Student: The target is the DUF2726 domain-containing protein from Campylobacter fetus, possibly just one domain of it: MQESNLISRNLLNNQELNIYKKLVTCKDITNNFIVLSQVPLKAFIENPNEDDMWKIYSDYYVDFLFILKDFKNNKTTPIAILEFNGSGHYGKDKDKRLNVEKNDRIKLEIMKKINVYSFILNGDEIYDESKQIISDKLHNIILEYAITLNKLKSNLL

The starting minibinder is: MPELLHPFKDEPNLLIQIAIQIVMLDDLTKEEVQFELQQMIQVAEYIKASGDKKYHKLAMKLFKKFMKKEEKDLSEEDYEIYEELS

A model of the two together, with the target as the first chain:
Amino acid sequence: MQESNLISRNLLNNQELNIYKKLVTCKDITNNFIVLSQVPLKAFIENPNEDDMWKIYSDYYVDFLFILKDFKNNKTTPIAILEFNGSGHYGKDKDKRLNVEKNDRIKLEIMKKINVYSFILNGDEIYDESKQIISDKLHNIILEYAITLNKLKSNLL
Amino acid sequence: MPELLHPFKDEPNLLIQIAIQIVMLDDLTKEEVQFELQQMIQVAEYIKASGDKKYHKLAMKLFKKFMKKEEKDLSEEDYEIYEELS
Repeated sequence: MQESNLISRNLLNNQELNIYKKLVTCKDITNNFIVLSQVPLKAFIENPNEDDMWKIYSDYYVDFLFILKDFKNNKTTPIAILEFNGSGHYGKDKDKRLNVEKNDRIKLEIMKKINVYSFILNGDEIYDESKQIISDKLHNIILEYAITLNKLKSNLL
Repeated sequence: MPELLHPFKDEPNLLIQIAIQIVMLDDLTKEEVQFELQQMIQVAEYIKASGDKKYHKLAMKLFKKFMKKEEKDLSEEDYEIYEELS
């Protein structure tokens, strides 16, 4: 737990940190997967296409990346992302909101093209009106993610 | 030895995230300890090669924590590798 705080001070807001801590302490996830946060697309996508759009979206990042640990073949494979949408993600300015929505869509279309699954978690699902975490709801959602991740693993193998 | 973490060789923040998660794992079998040890070695190797002394110090601190936690499943050769990467 102390080690995860090193990440939080530099990379994640409090809401994202709560999610990260649950992901990396869930044995049904960590037994088979590495969980990375704030991952640029260039770190796991080598040749998404040959046009100049790579200059534009190489700086995009995903909130969390799940990487399958393939113990038998000694390799790692990106298998899924998790995008968290907290309050303020879209902004209140209409032009900022439309741009954020466009960027979110671009990321998801890229994931679709490279067969990487996408989880979307809206903050209203796991935070109450006082912005306090609803631990039981997050816990159950993380367990559902673990089930899906392990099904994706089975389909690849 | 396969290079499991090669895609992240130039991403020290991601390499540190991997090292942190390795330290947080519990109830590892001996085979799982060896798998995670290889990842920890690669984290240290890539960060040392990058020349980033701050991240290298942090990586070696995490590596030492892992080795202390899993010492019953480690060999003297594993400690020698740790010292070489220091």

Tutor: All the structures here are computed rather than measured, as is every verdict on whether a mutation helps, harms or maintains binding.

Student: In the binder's first helix, I20 rests against the target's I7. What does I20L do?

Tutor: Predicted binding is about the same, so the starting design remains the incumbent. Leucine meets I7 too, and one hydrophobic side chain of this size apparently serves as well as the other.

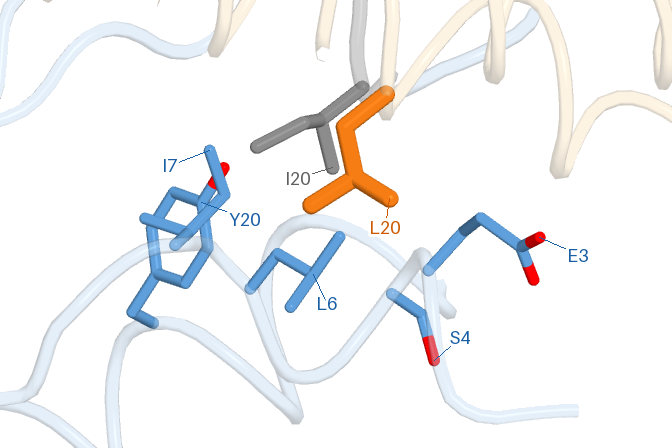
Mutation I20L near the target's E3, S4 and I7, with the old side chain gray, the new one orange and target residues blue. Only one of the repeated predictions is pictured each time, with dashes for its possible hydrogen bonds; the description keeps to bonds found in a majority of the models.

Student: What about L4Q with Q21I? The binder's loop residue L4 lies against the target's N74 and K75, and its backbone hydrogen-bonds to T76. Q21, in the first helix, contacts the target's V24 and V35 and hydrogen-bonds to the V35 backbone.

Tutor: This variant comes out far behind in the prediction, with no reliable placement on the target. Glutamine makes position 4 polar, while isoleucine removes the hydrogen-bonding amide at 21. Either could be responsible.

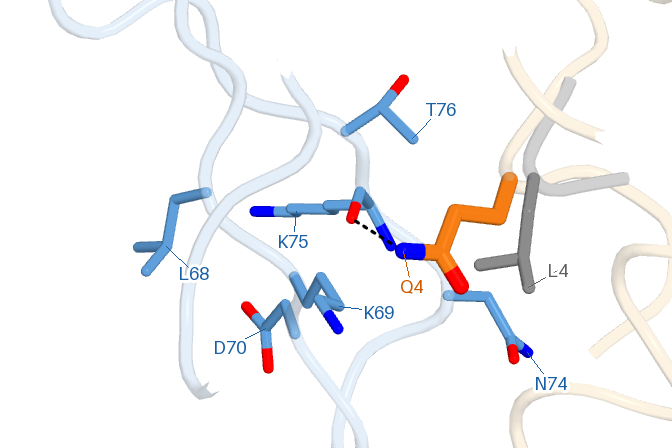
Mutation L4Q beside the target's N74, K75 and T76.

Student: And I20K with M24I? Both are in the first helix, where I20 touches the target's I7 and M24 the target's V24.

Tutor: Computed binding goes down sharply. I24 still reaches V24, but K20 finds no consistent partner. Losing the hydrophobic contact with I7 is a plausible cause, though the branched isoleucine at 24 may contribute.

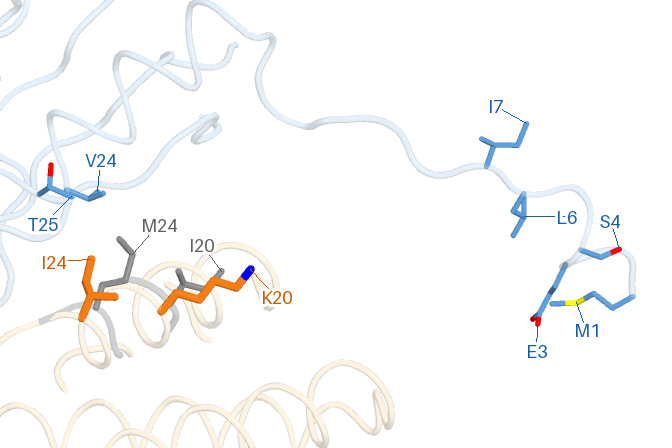
Mutations M24I and I20K near the target's I7 and V24.

Student: Suppose L4E is paired with E11Q. L4 sits along the target's N74 to T76, and the loop residue E11 only grazes the target's P40, K42 and A43.

Tutor: The modelled interface deteriorates badly. E4 touches N74 and T76 but loses the K75 contact and the backbone hydrogen bond, and Q11 just brushes P40. A charged side chain may seat this loop poorly against the target's strand, but the two mutations aren't separated.

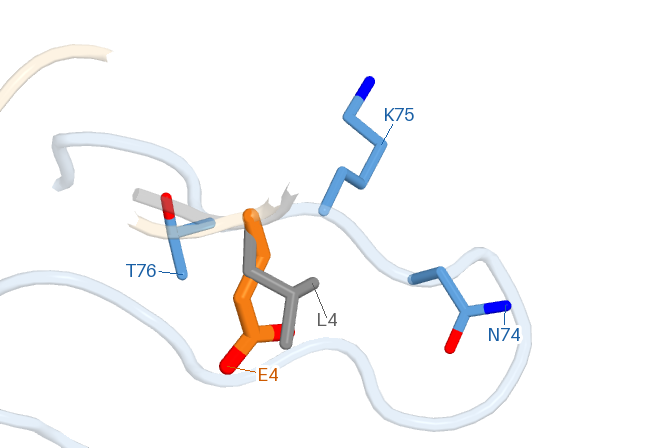
Mutation L4E alongside the target's N74, K75 and T76.

Student: How does P7L with E31R fare? The binder's P7, in the opening loop, hardly meets the target's A43, while E31, in the second helix, leans on the target's F71.

Tutor: It scores far below the incumbent. L7 reaches the target's P78, but R31 only skims F71, the binder shifts, and its Q21 loses the target's V24. The new hydrophobic contact seems not to compensate for that disturbance, whichever mutation causes it.

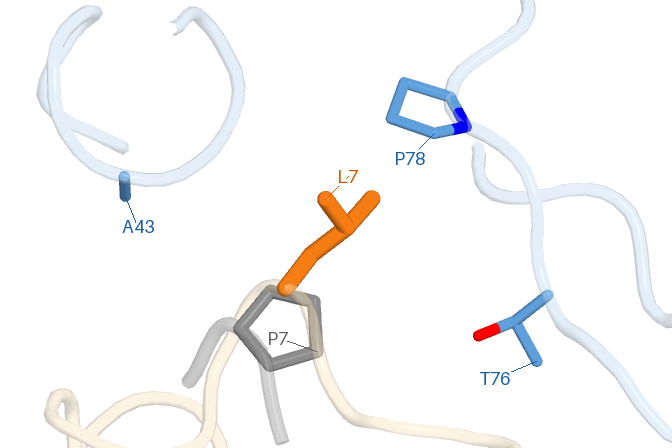
Mutation P7L with the target's A43, T76 and P78.

Student: K65, in the binder's third helix, has no regular contact with the target. What happens with K65N?

Tutor: The prediction is essentially level, and the incumbent stays. Asparagine makes only a glancing contact with the target's E3, so this position probably contributes little at this stage.

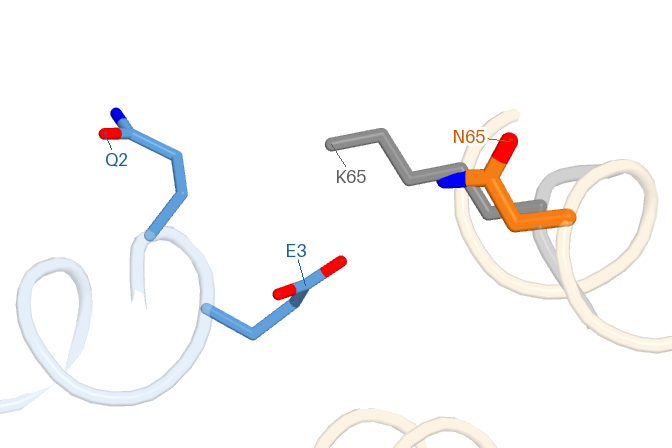
Mutation K65N near the target's Q2 and E3.

Student: What about P7I alone, replacing the proline that grazes the target's A43?

Tutor: Predicted binding is much weaker, and no convincing complex forms. So slight a contact can't explain that. Proline restricts the backbone, and it may hold the binder's loop in a shape that presents L4 and F8 to the target.

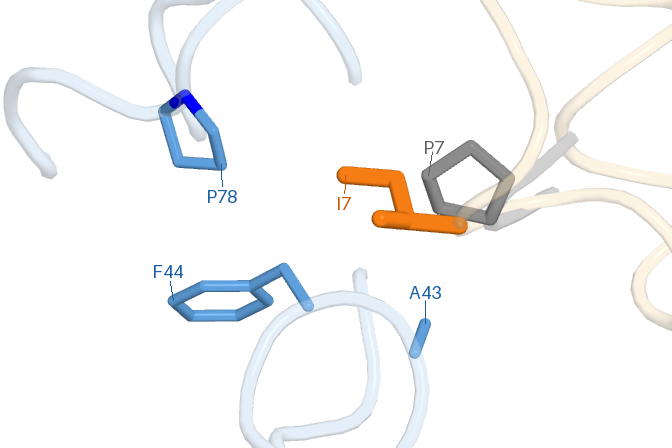
Mutation P7I near the target's A43, F44 and P78.

Student: Now take I20K with Q21L. The binder's I20 covers the target's I7, and Q21 contacts V24 and V35, with its hydrogen bond to the V35 backbone.

Tutor: The pair falls far behind in the prediction, leaving the binder's position uncertain. Leucine cannot supply glutamine's side-chain hydrogen bond, and lysine puts a charge beside a hydrophobic residue. Both are reasonable suspects.

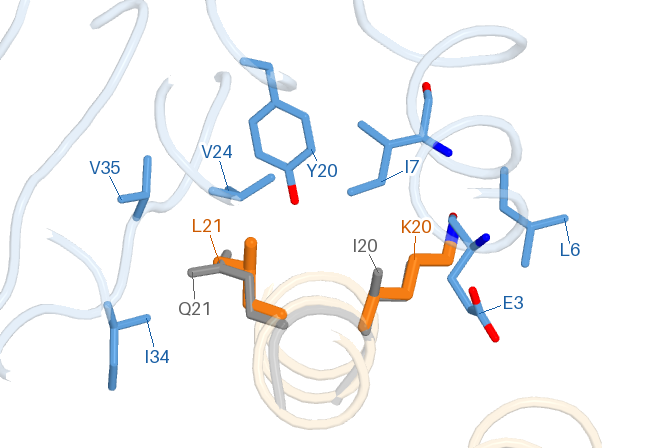
Mutations Q21L and I20K, with the variant laid onto the incumbent's pose, near the target's I7, V24 and V35.

Student: And E11N with S75T? E11 lightly touches the target's P40, K42 and A43, while S75, in a later binder loop, makes no lasting target contact.

Tutor: This variant comes out ahead in the prediction and becomes the incumbent, so both mutations carry forward. N11 brushes P40 and A43, and T75 still has no steady partner. The contacts don't explain the gain. Asparagine might suit the loop's shape, but neither mutation can be credited individually.

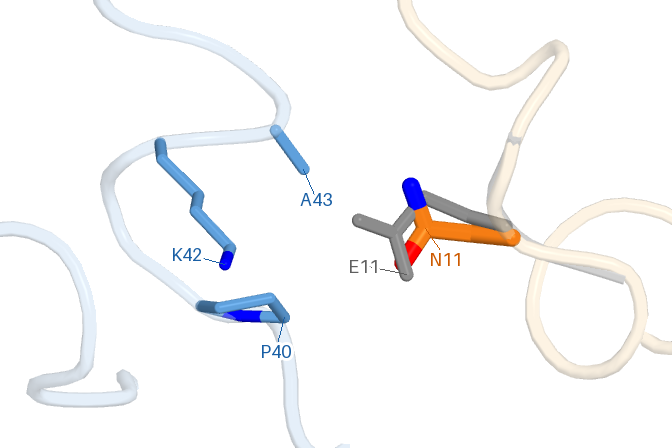
Mutation E11N near the target's P40, K42 and A43.

Student: What does Q17Y with L25S do? Q17, in the first helix, lies against the target's L36 and hydrogen-bonds to both the backbone and side chain of S37. The loop residue L25 touches the target's T30.

Tutor: Computed binding drops steeply, with no dependable docking arrangement. A bulky tyrosine is unlikely to reproduce glutamine's bonds to S37, and serine offers T30 much less nonpolar surface. The loss could come from either or both.

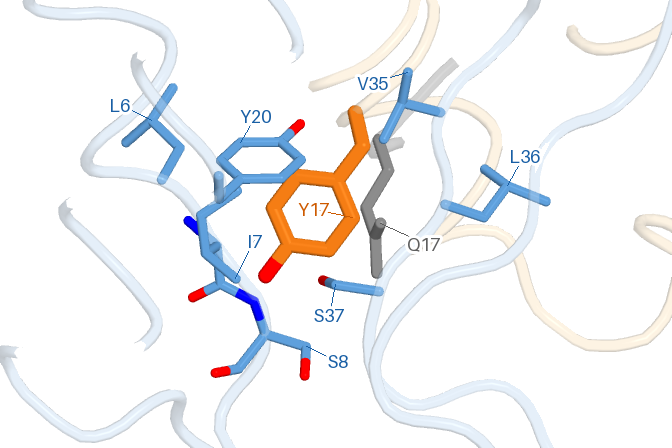
Mutation Q17Y, laid onto the incumbent's pose, near the target's I7, L36 and S37.

Student: How about M1F with I18A? The binder's M1 rests on the target's N74, and I18, in the first helix, on the target's L36.

Tutor: The variant scores well below the incumbent and has no clear binding mode. Alanine probably leaves a gap over L36, although a rigid ring in place of the flexible methionine could also matter.

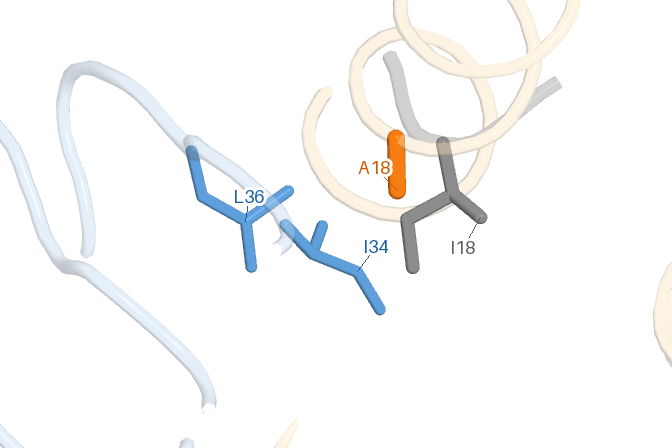
Mutation I18A, laid onto the incumbent's pose, beside the target's I34 and L36.

Student: And Q21I by itself? In this incumbent, Q21 touches the target's V24 and V35 and hydrogen-bonds to Y20 and the V35 backbone.

Tutor: Predicted binding is far weaker, with no trustworthy placement, so this mutation is damaging on its own. The neighboring valines make the site look hydrophobic, but the target's backbone and tyrosine hydroxyl probably need a polar partner. That also fits the earlier variants with isoleucine or leucine here.

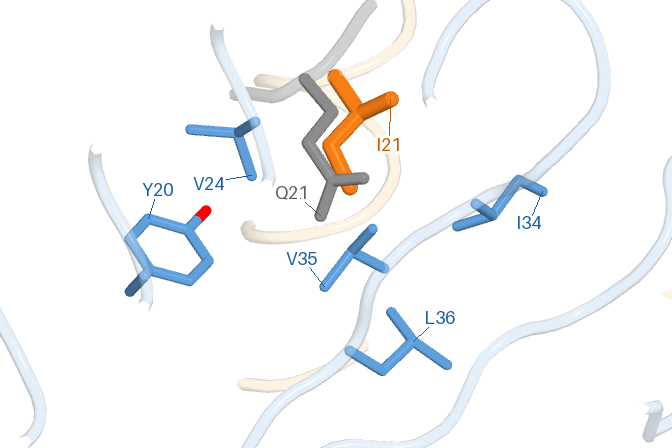
Mutation Q21I among the target's Y20, V24 and V35.

Student: What of Q17D with E36D? Q17 contacts the target's L36 and hydrogen-bonds to S37, while E36, in the second helix, forms a salt bridge with the target's K69.

Tutor: The modelled interface deteriorates severely, and the binder finds no settled position. Both side chains get shorter and may fall short of their partners. Aspartate also lacks glutamine's hydrogen-bond donor. As with tyrosine at 17, the second mutation leaves the cause open.

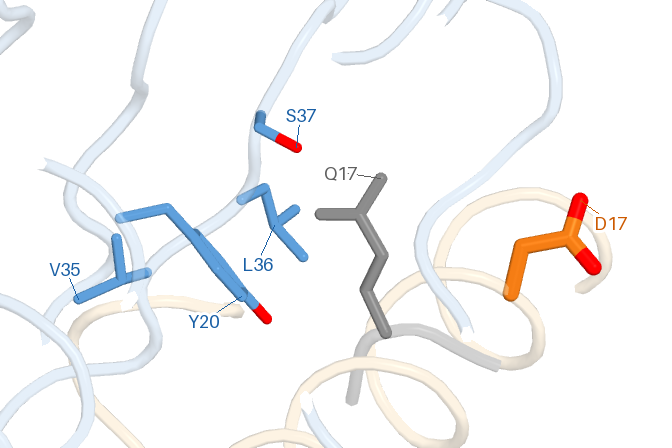
Mutation Q17D, laid onto the incumbent's pose, near the target's L36 and S37.

Student: What if P7F puts an aromatic ring where proline skims the target's A43?

Tutor: Computed binding goes down a long way, and the complex is unresolved. Leucine, isoleucine and phenylalanine have each accompanied a large loss here, the latter two as single mutations. The loop seems to need proline's constraint or compactness more than extra hydrophobic surface.

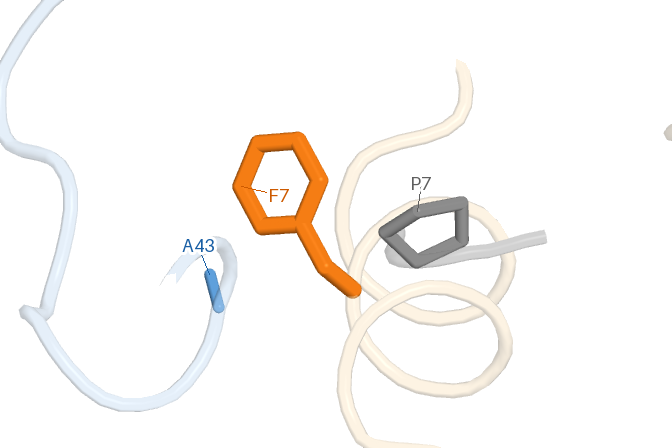
Mutation P7F near the target's A43.

Student: Consider H6Y with I22V. H6 is in the binder's opening loop and I22 in its first helix, and neither touches the target consistently.

Tutor: The modelled interface improves, and this becomes the incumbent with both mutations kept. Neither new residue has a steady target contact, but the binder's F35 now reaches the target's N74. A small adjustment within the binder may be responsible, though which mutation matters is unknown.

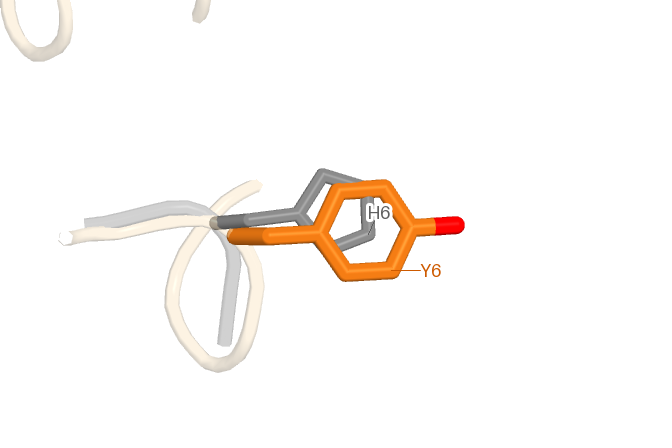
Mutation H6Y, with no target residue close enough to be drawn.

Student: The binder's loop residue F8 sits against the target's L36, A43 and I67. What does F8Y do?

Tutor: Predicted binding is stronger, so Y8 joins the incumbent. The ring stays on L36 and I67, while the A43 contact drops away. Tyrosine preserves aromatic packing and adds a hydroxyl, but no new hydrogen bond to the target appears, so the contacts leave the gain unexplained.

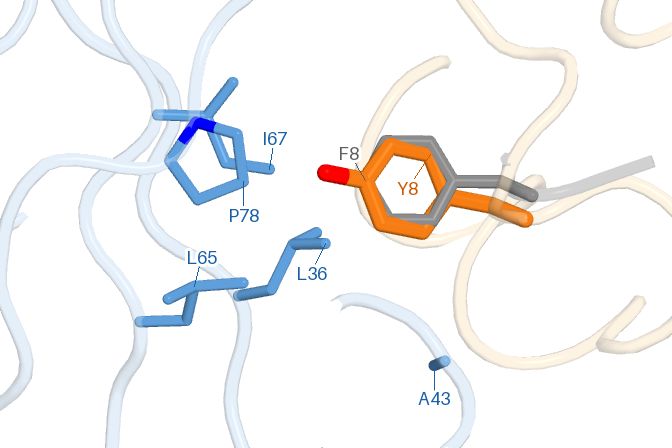
Mutation F8Y among the target's L36, A43 and I67.

Student: And L4V with N11D? L4 lies against the target's N74, K75 and T76, with its backbone hydrogen bond to T76, and N11 grazes P40 and A43.

Tutor: It comes out far behind in the prediction, without a credible bound arrangement. Valine is shorter and branches nearer the backbone, so it may fit less well than leucine, while aspartate returns a negative charge to position 11. Their effects can't be told apart.

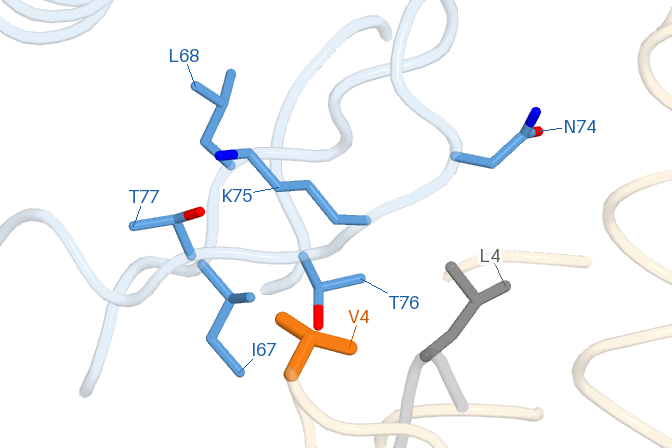
Mutation L4V, laid onto the incumbent's pose, along the target's N74, K75 and T76.

Student: Which design is best overall?

Tutor: The one carrying H6Y, F8Y, E11N, I22V and S75T. It scores far above the starting design, and its interface is predicted with confidence. Its sequence is: MPELLYPYKDNPNLLIQIAIQVVMLDDLTKEEVQFELQQMIQVAEYIKASGDKKYHKLAMKLFKKFMKKEEKDLTEEDYEIYEELS

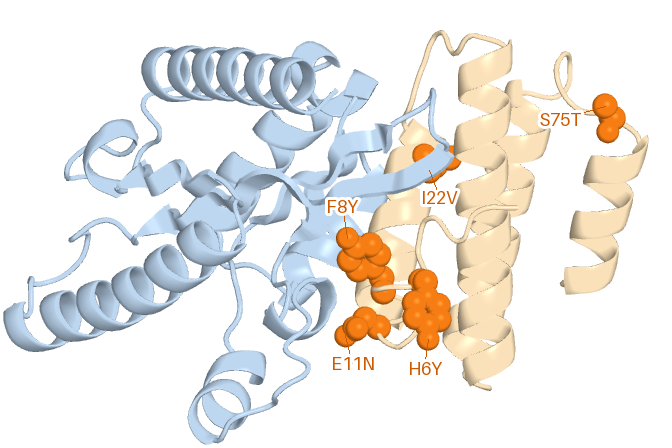
The final complex, with the target pale blue, the binder pale orange and the side chains that differ from the start as orange spheres.

Student: So what does this target want from a binder?

Tutor: The predictions favor hydrophobic cover for the target's L36, supplied by the binder's Y8, L14 and I18, with tyrosine preferred to phenylalanine at 8, where the ring also meets I67. Alongside, they favor glutamines at 17 and 21, hydrogen-bonding to the target's S37, Y20 and V35 backbone. The evidence is firmer for Q21. At binder position 20, isoleucine or leucine suits the target's I7.

In the opening loop, they favor proline at 7 and leucine at 4, against the target's N74 to T76, although L4 never changes alone. Around this core, the binder's F35 lies on the target's K69, F71 and N74, and salt bridges join binder D27, E36 and K65 to target K27, K69 and E3, respectively.

The clearest things to avoid are a large hydrophobic residue in place of P7 and a nonpolar one in place of Q21. Less certainly, the predictions discourage lysine at 20, alanine at 18, and replacing L4 or Q17. They favor preserving these anchors while exploring modest changes around them, even at positions that hardly touch the target.